The site on this DUF1653 domain-containing protein poses a mixed chemical problem. Its strands present aromatic and aliphatic side chains, while charged groups and exposed backbone lie close by, so a binder must cover nonpolar surface and also make up for the water it strips from polar atoms.

Target sequence: MDTYEVVGCWFRHYKGGLYKVIGEVIHTETEEKLVTYEDQDGVLWARPKEMFFGNVAIDGKEIKRFTKIK

Starting nanobody (VHH): EVQLLESGGGEVQPGGSLRLSCAASGFTFSRYFMSWYRQAPGKQREWVSVILKDGDTFYAESVKGRFTISRDNAKNTLYLQMSSLRAEDTAVYYCAKINSNPPDDGGPDGNYWGQGTLVTVKP

Modelled complex:
């Protein structure tokens, strides 16, 4: 997934929270790519890119961790 | 204490319309995103729509063009105007206050939910 295609888009976390993707950064120490996103209070968060766009396993089912809602 | 009280559900013929309301209390309503979810019998709860603090709205594809979410911050009330109703819209509809807690893969759902209001679209 190219993070730049979804900058400014809103995503719903599988537990119900909503977040806007702000961009992508590189973690200085690990060199891991992180997706940055903003919650409704304006707090910025970061998560490994593969986790942000990846799935979680819930009771043996694969569901998206974050689902684009527009 | 956060309280969300849905109303406006009922029975309706296909193609009909209903307006749902959610009276909110116990928090500063205007500072939170608000959402509607629904749960049909025997199915998992699914997201329907959300309205942001600035009034921007988003919809699940299955309801886009037929449902309109709105809010009245002065009355602490969330609305869902439903039109062109179909049998598959039959569900208990829930008002939700979206929480700002960090997303956590292992923790409980951080959103607050109302008790729900039943919408039945007759076959």
């Amino acid at each position: 997934m190219d993070t730049y295609e979804v900058v400014g888009c809103w995503f719903r976390h599988y537990k119900g929270g909503l977040y806007k993707v702000i961009g992508e950064v590189i973690h200085t120490e690990t060199e891991e790519k992180l997706v940055t996103y903003e919650d409704q209070d304006g707090v910025l968060w970061a998560r490994p890119k593969e986790m942000f766009f990846g799935n979680v396993a819930i009771d043996g089912k694969e569901i998206k961790r974050f689902t684009k809602i527009k | 204490e956060v309280q969300l009280l849905e109303s406006g559900g009922g029975e309706v013929q296909p193609g009909g319309s209903l307006r749902l309301s959610c009276a909110a209390s116990g928090f500063t309503f205007s500072r939170y995103f608000m959402s509607w979810y629904r749960q049909a019998p025997g199915k998992q709860r699914e997201w329907v729509s959300v309205i942001l603090k600035d009034g921007d709205t988003f919809y699940a594809e299955s309801v886009k063009g037929r449902f309109t979410i709105s809010r009245d911050n002065a009355k602490n009330t969330l609305y869902l105007q439903m039109s062109s109703l179909r049998a598959e819209d039959t569900a208990v509809y829930y008002c939700a206050k979206i929480n700002s807690n960090p997303p956590d893969d292992g923790g409980p759902d951080g959103n607050y939910w109302g008790q729900g209001t039943l919408v039945t679209v007759k076959p």

Numbering runs sequentially along each chain and follows no antibody scheme. All structures and binding effects here are inferred by computation, not observed.

Initially, binder residues F33, W47, V50, L52 and F58 cover a target patch around W10, L18 and I69, while the CDR3 loop follows the target from H13 to Y19. Each variant is made from the current lead, which begins as this design.

## Variant 1: P108D

For P108D, the model expects binding to hold. Proline and aspartate at this CDR3 position both merely graze target K15, so the added charge finds no firm partner. Binder D105 loses its salt bridge to target R47 without evident cost. The lead is unchanged.

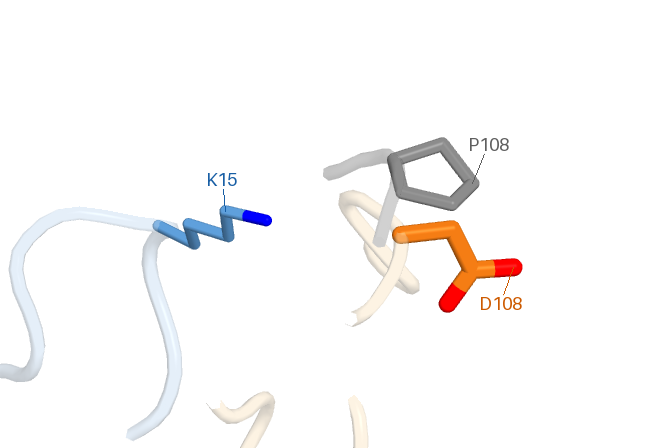
P108D beside target K15, with the old side chain gray, the new one orange and target residues blue. In every panel, a dashed line is a polar contact in that particular model; only those that persist from model to model count as bonds in the text.

## Variant 2: G106N

The G106N variant is predicted to bind about as well as the current lead. In CDR3, glycine brushes target Y14 and K15, and asparagine only K15. New contacts elsewhere, including a backbone hydrogen bond between binder D105 and target K15, bring no net advantage, and the substitution is set aside.

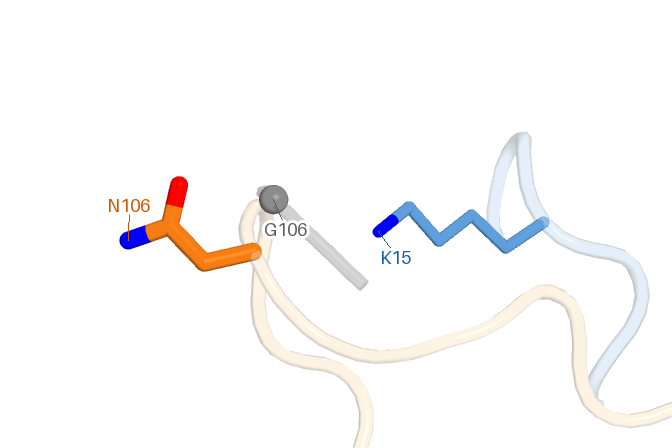
G106N beside target K15.

## Variant 3: G106S

Introduced into this binder, G106S is modelled as a neutral change. Serine likewise hardly reaches target K15. Although binder P103 now meets target W45, and binder D105 rests against target R65, the starting design remains the lead.

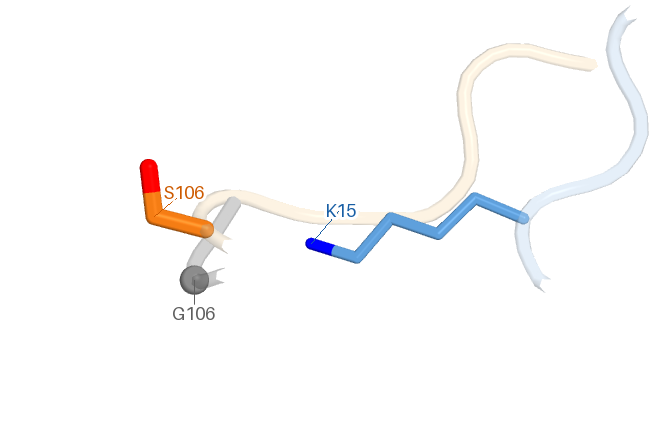
G106S beside target K15.

## Variant 4: D104S and G110D

With D104S and G110D together in CDR3, binding is expected to rise. Position 104 keeps its backbone hydrogen bond to target K15. Where G110 only skimmed that lysine, D110 lies against it and makes a backbone-to-backbone hydrogen bond. Binder P103 and G106 also gain backbone bonds to target H13 and Y14, respectively.

Relocating the acid may seat the loop better around the lysine, though neither substitution can be credited alone. Both are carried forward.

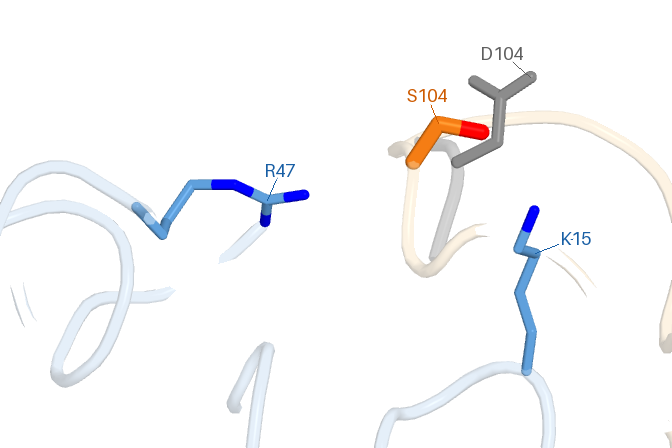
D104S with target K15 and R47.

## Variant 5: P103V

The P103V variant is a worse predicted binder than the current lead. This CDR3 proline nestles among target H13, Y19, Y37 and W45, with backbone hydrogen bonds to H13 and R47. Valine retains only the W45 contact. Proline's ring probably both fits the aromatic cluster and restrains the loop, and it stays.

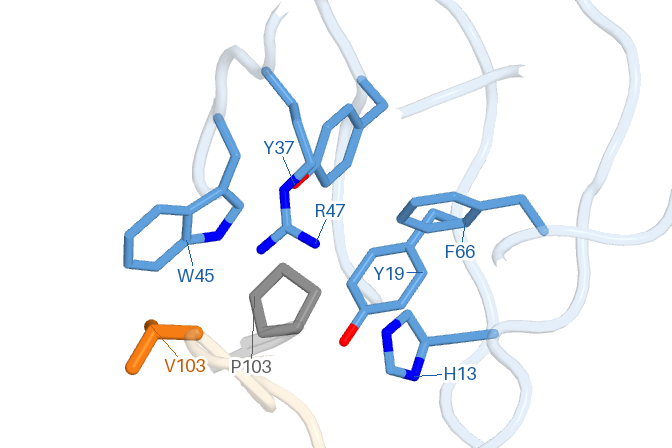
P103V with target H13, Y19, Y37, W45, R47 and F66.

## Variant 6: L52Y and P103E

Together, L52Y in CDR2 and P103E in CDR3 are a large setback for computed binding. In the lead, L52 touches target W10 and P103 occupies the aromatic cluster. The variant cannot be placed reliably on the target, so its contacts are unknown. Burying a charge among aromatic rings is plausibly costly, but the bulkier tyrosine may also contribute. Neither is kept.

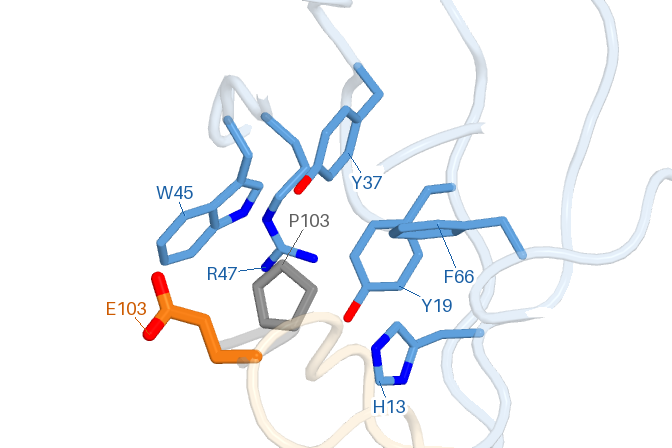
P103E, with the variant laid onto the earlier design's pose, near target H13, Y19, Y37, W45, R47 and F66.

## Variant 7: F58Q

For F58Q, the model expects binding to fall sharply. The CDR2 phenylalanine spans target W10, I69 and K70, whereas glutamine reaches only the last two. Losing nonpolar contact with the tryptophan ring is the likely cause, and F58 is retained.

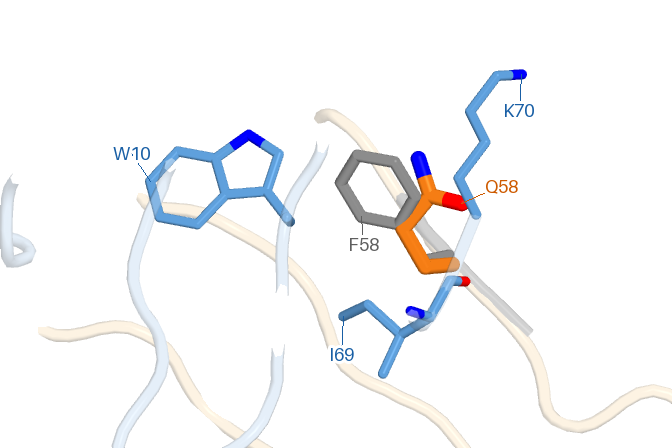
F58Q with target W10, I69 and K70.

## Variant 8: L52S

The L52S variant is predicted to bind less well than the current lead. Leucine leans on target W10, but the short, polar serine makes no lasting target contact. Binder N111 also loses touch with target G16. Covering W10 again appears to matter, and leucine stays.

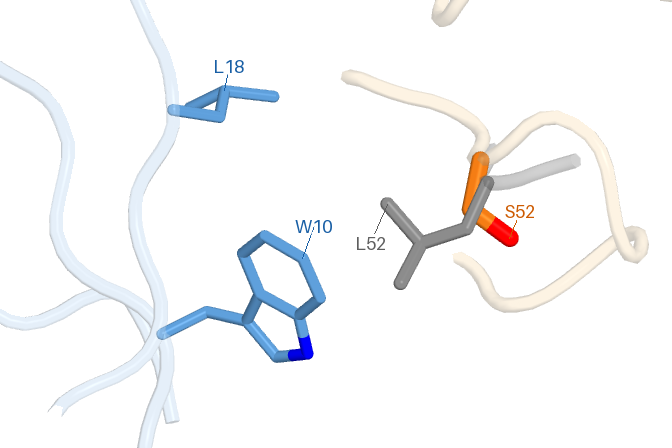
L52S with target W10 and L18.

## Variant 9: G107E

Placed in CDR3, G107E is a setback for modelled binding. Glycine scarcely meets target K15, while glutamate gains a backbone hydrogen bond to it but no salt bridge. Contacts shift along the loop, and binder P103 loses its bond to target H13 and its packing against Y19. The local gain seems to disturb a more valuable fit, and the variant is dropped.

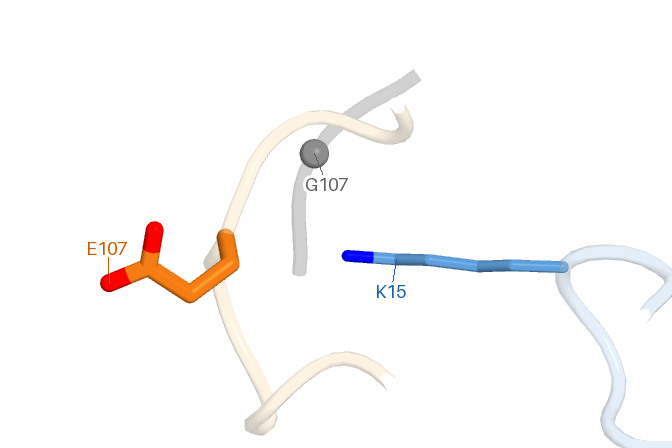
G107E beside target K15.

## Variant 10: N111V

For N111V, the model expects binding to rise. Both side chains at this CDR3 position sit against target G16, and binder I98 loses contact with target G17, so the contacts do not explain the gain. A compact nonpolar group may simply be cheaper to bury against glycine than an amide. This variant becomes the lead.

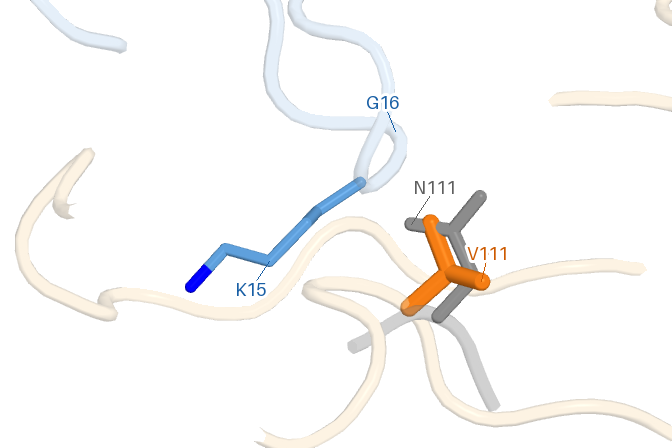
N111V with target K15 and G16.

## Variant 11: P108E and D110T

The variant carrying P108E and D110T is computed to be a worse binder than the current lead. Position 108 stays at the fringe of target K15. T110 preserves the backbone pairing with K15 and adds hydrogen bonds to the target backbone at K15 and G17, but gives up the packing and salt bridge that D110 makes with the lysine in this lead. That loss may dominate, although the substitutions are not separated. Both are discarded.

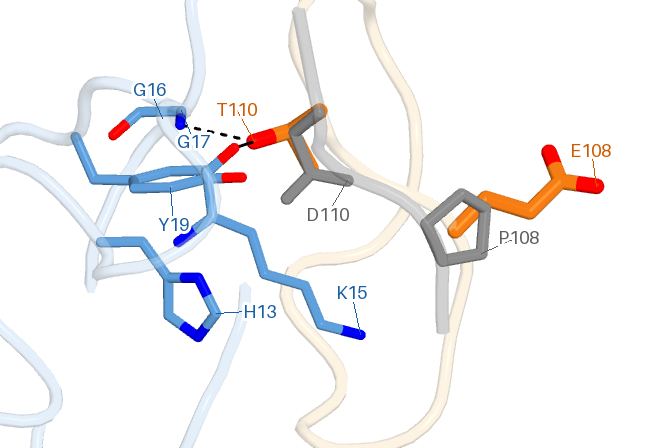
D110T and P108E with target H13, K15, G16, G17 and Y19.

## Variant 12: I98V

Introduced near the start of CDR3, I98V is a predicted improvement for binding. The backbone hydrogen bond to target Q40 persists, and valine adds packing against target L18 and Q40. Being one carbon smaller may let it settle closer to the surface. V98 joins the lead.

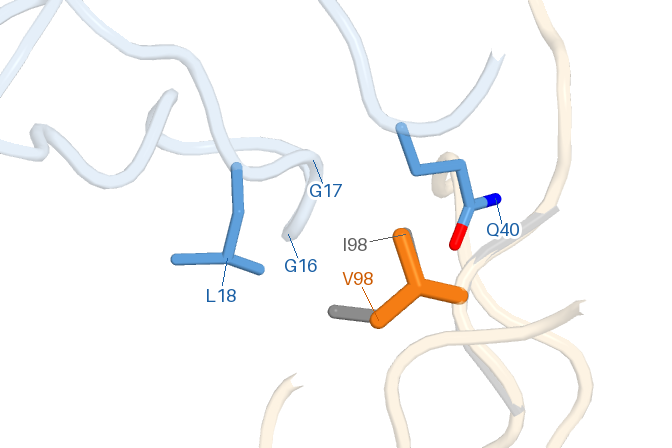
I98V with target G16, G17, L18 and Q40.

## Variant 13: V98I and S104D

With V98I and S104D, which restore two starting residues, binding is expected to fall. Isoleucine loses the packing against target L18 and Q40, while D104 gains a salt bridge to target K15. The result agrees with the preference for valine at 98, and the extra ion pair apparently does not compensate. The lead stands.

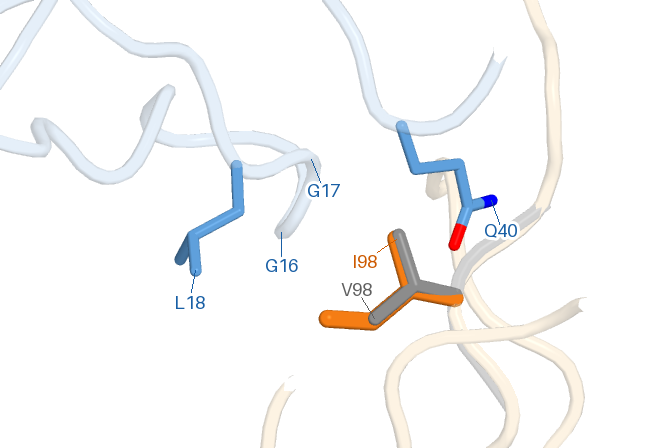
V98I with target G16, G17, L18 and Q40.

## Variant 14: D105E and G106S

The variant with D105E and G106S is a far worse predicted binder than the current lead. E105 keeps the salt bridges to target R47 and R65 and additionally reaches target H13, Y14, K15 and M51. However, S106 lacks glycine's backbone bond to target Y14, binder P103 loses its bond to target H13, and binder D110 loses its salt bridge to target K15.

The longer acid may push the loop out of register. G106S was neutral alone, but in an earlier lead, so its share is uncertain. Neither is adopted.

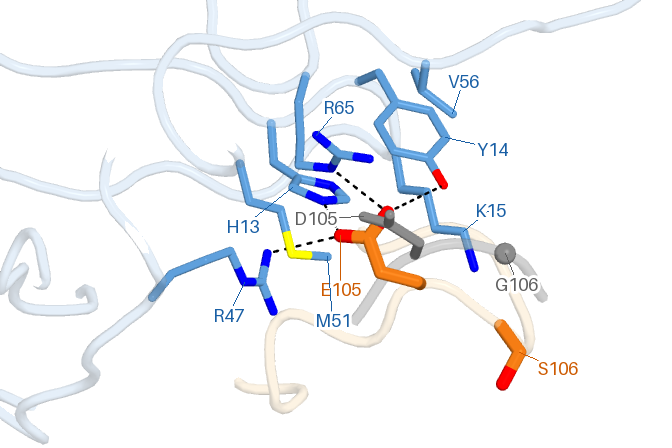
D105E and G106S with target H13, Y14, K15, R47, M51, V56 and R65.

## Variant 15: P103F

In this binder, P103F is a severe setback for computed binding. Proline's contacts with target Y19, Y37 and W45 disappear, along with its backbone bonds, and phenylalanine finds no stable contact in return. Binder G106 also loses its bonds to target Y14 and K15. The aromatic cluster seems to need proline's compact shape more than another aromatic ring, and P103 remains.

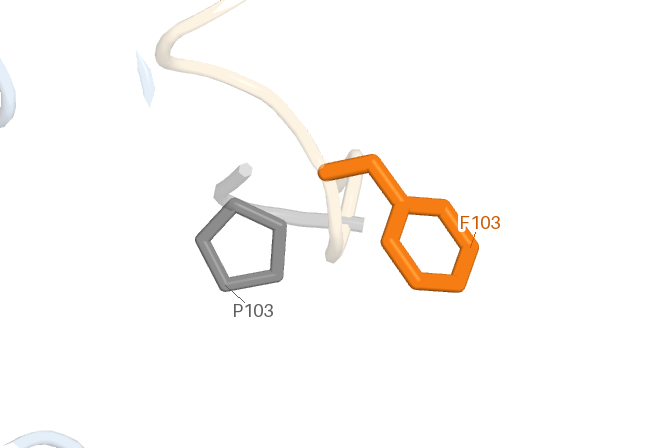
P103F, with the old binder laid onto the new pose and no target residue near enough to draw.

## Variant 16: G106D

For G106D, the model expects binding to fall. Glycine's backbone bonds to target Y14 and K15 give way to a glancing contact with K15, and binder D110 loses its salt bridge. Asparagine and serine were tolerated before G106 made these bonds, so the penalty may reflect either the loop's altered seating or the added charge. Glycine is kept.

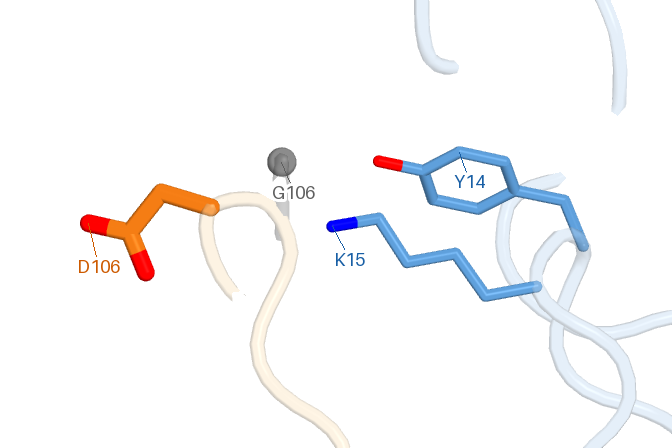
G106D with target Y14 and K15.

## Variant 17: S100L

The S100L variant is predicted to bind far less well than the current lead. This CDR3 serine hydrogen-bonds to target D41. Leucine instead presses against target Q40 and D41, and binder V98 loses its packing on Q40. Covering a carboxylate while removing its partner is probably expensive, and serine stays.

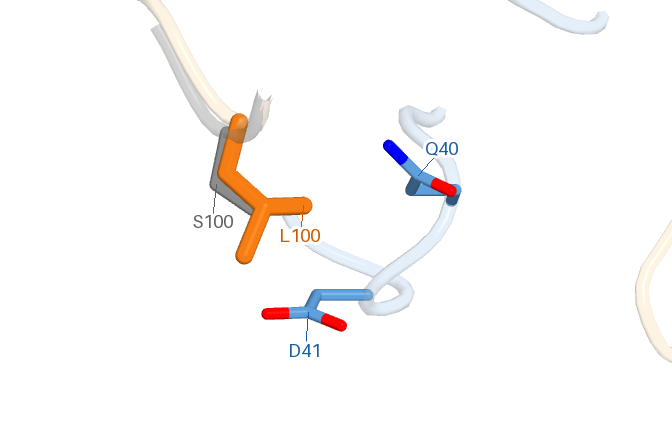
S100L with target Q40 and D41.

## What the target asks of a binder

The best design is variant 12, which carries I98V, D104S, G110D and N111V. Its predicted binding is far better than that of the start, and its interface is modelled with confidence.

Final sequence: EVQLLESGGGEVQPGGSLRLSCAASGFTFSRYFMSWYRQAPGKQREWVSVILKDGDTFYAESVKGRFTISRDNAKNTLYLQMSSLRAEDTAVYYCAKVNSNPPSDGGPDDVYWGQGTLVTVKP

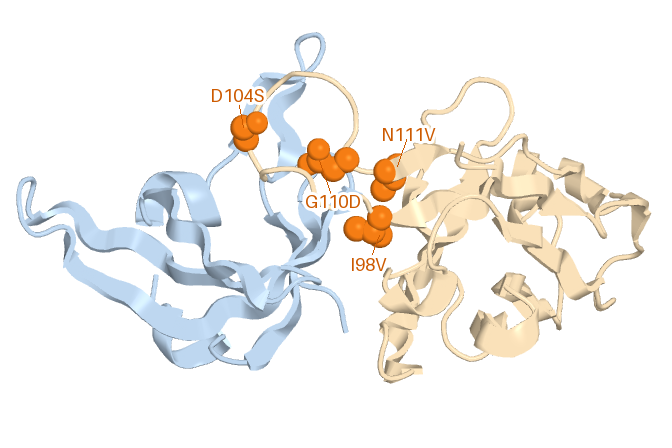
The final complex, with the target pale blue, the binder pale orange and side chains that differ from the start as orange spheres.

The predictions favor nonpolar cover for target W10, supplied by binder L52 and F58. Binder F33, W47 and V50 extend that patch, though they remain untested. In CDR3, the predictions favor compact valines at 98 and 111, a small hydrogen-bonding residue at 100 facing target D41, and proline at 103 in the aromatic cluster. The preferred loop places aspartate at 105 against target R47 and R65, and at 110 against target K15, while binder S104 and G106 contribute backbone bonds. Support for the choices at 104, 105 and 110 comes only from paired substitutions.

The predictions disfavor polar replacements over target W10, a greasy side chain against target D41, replacement of binder P103, and acids at binder positions 106 and 107. Across this site, a new contact appears to be worth little if it unseats the rest of the loop.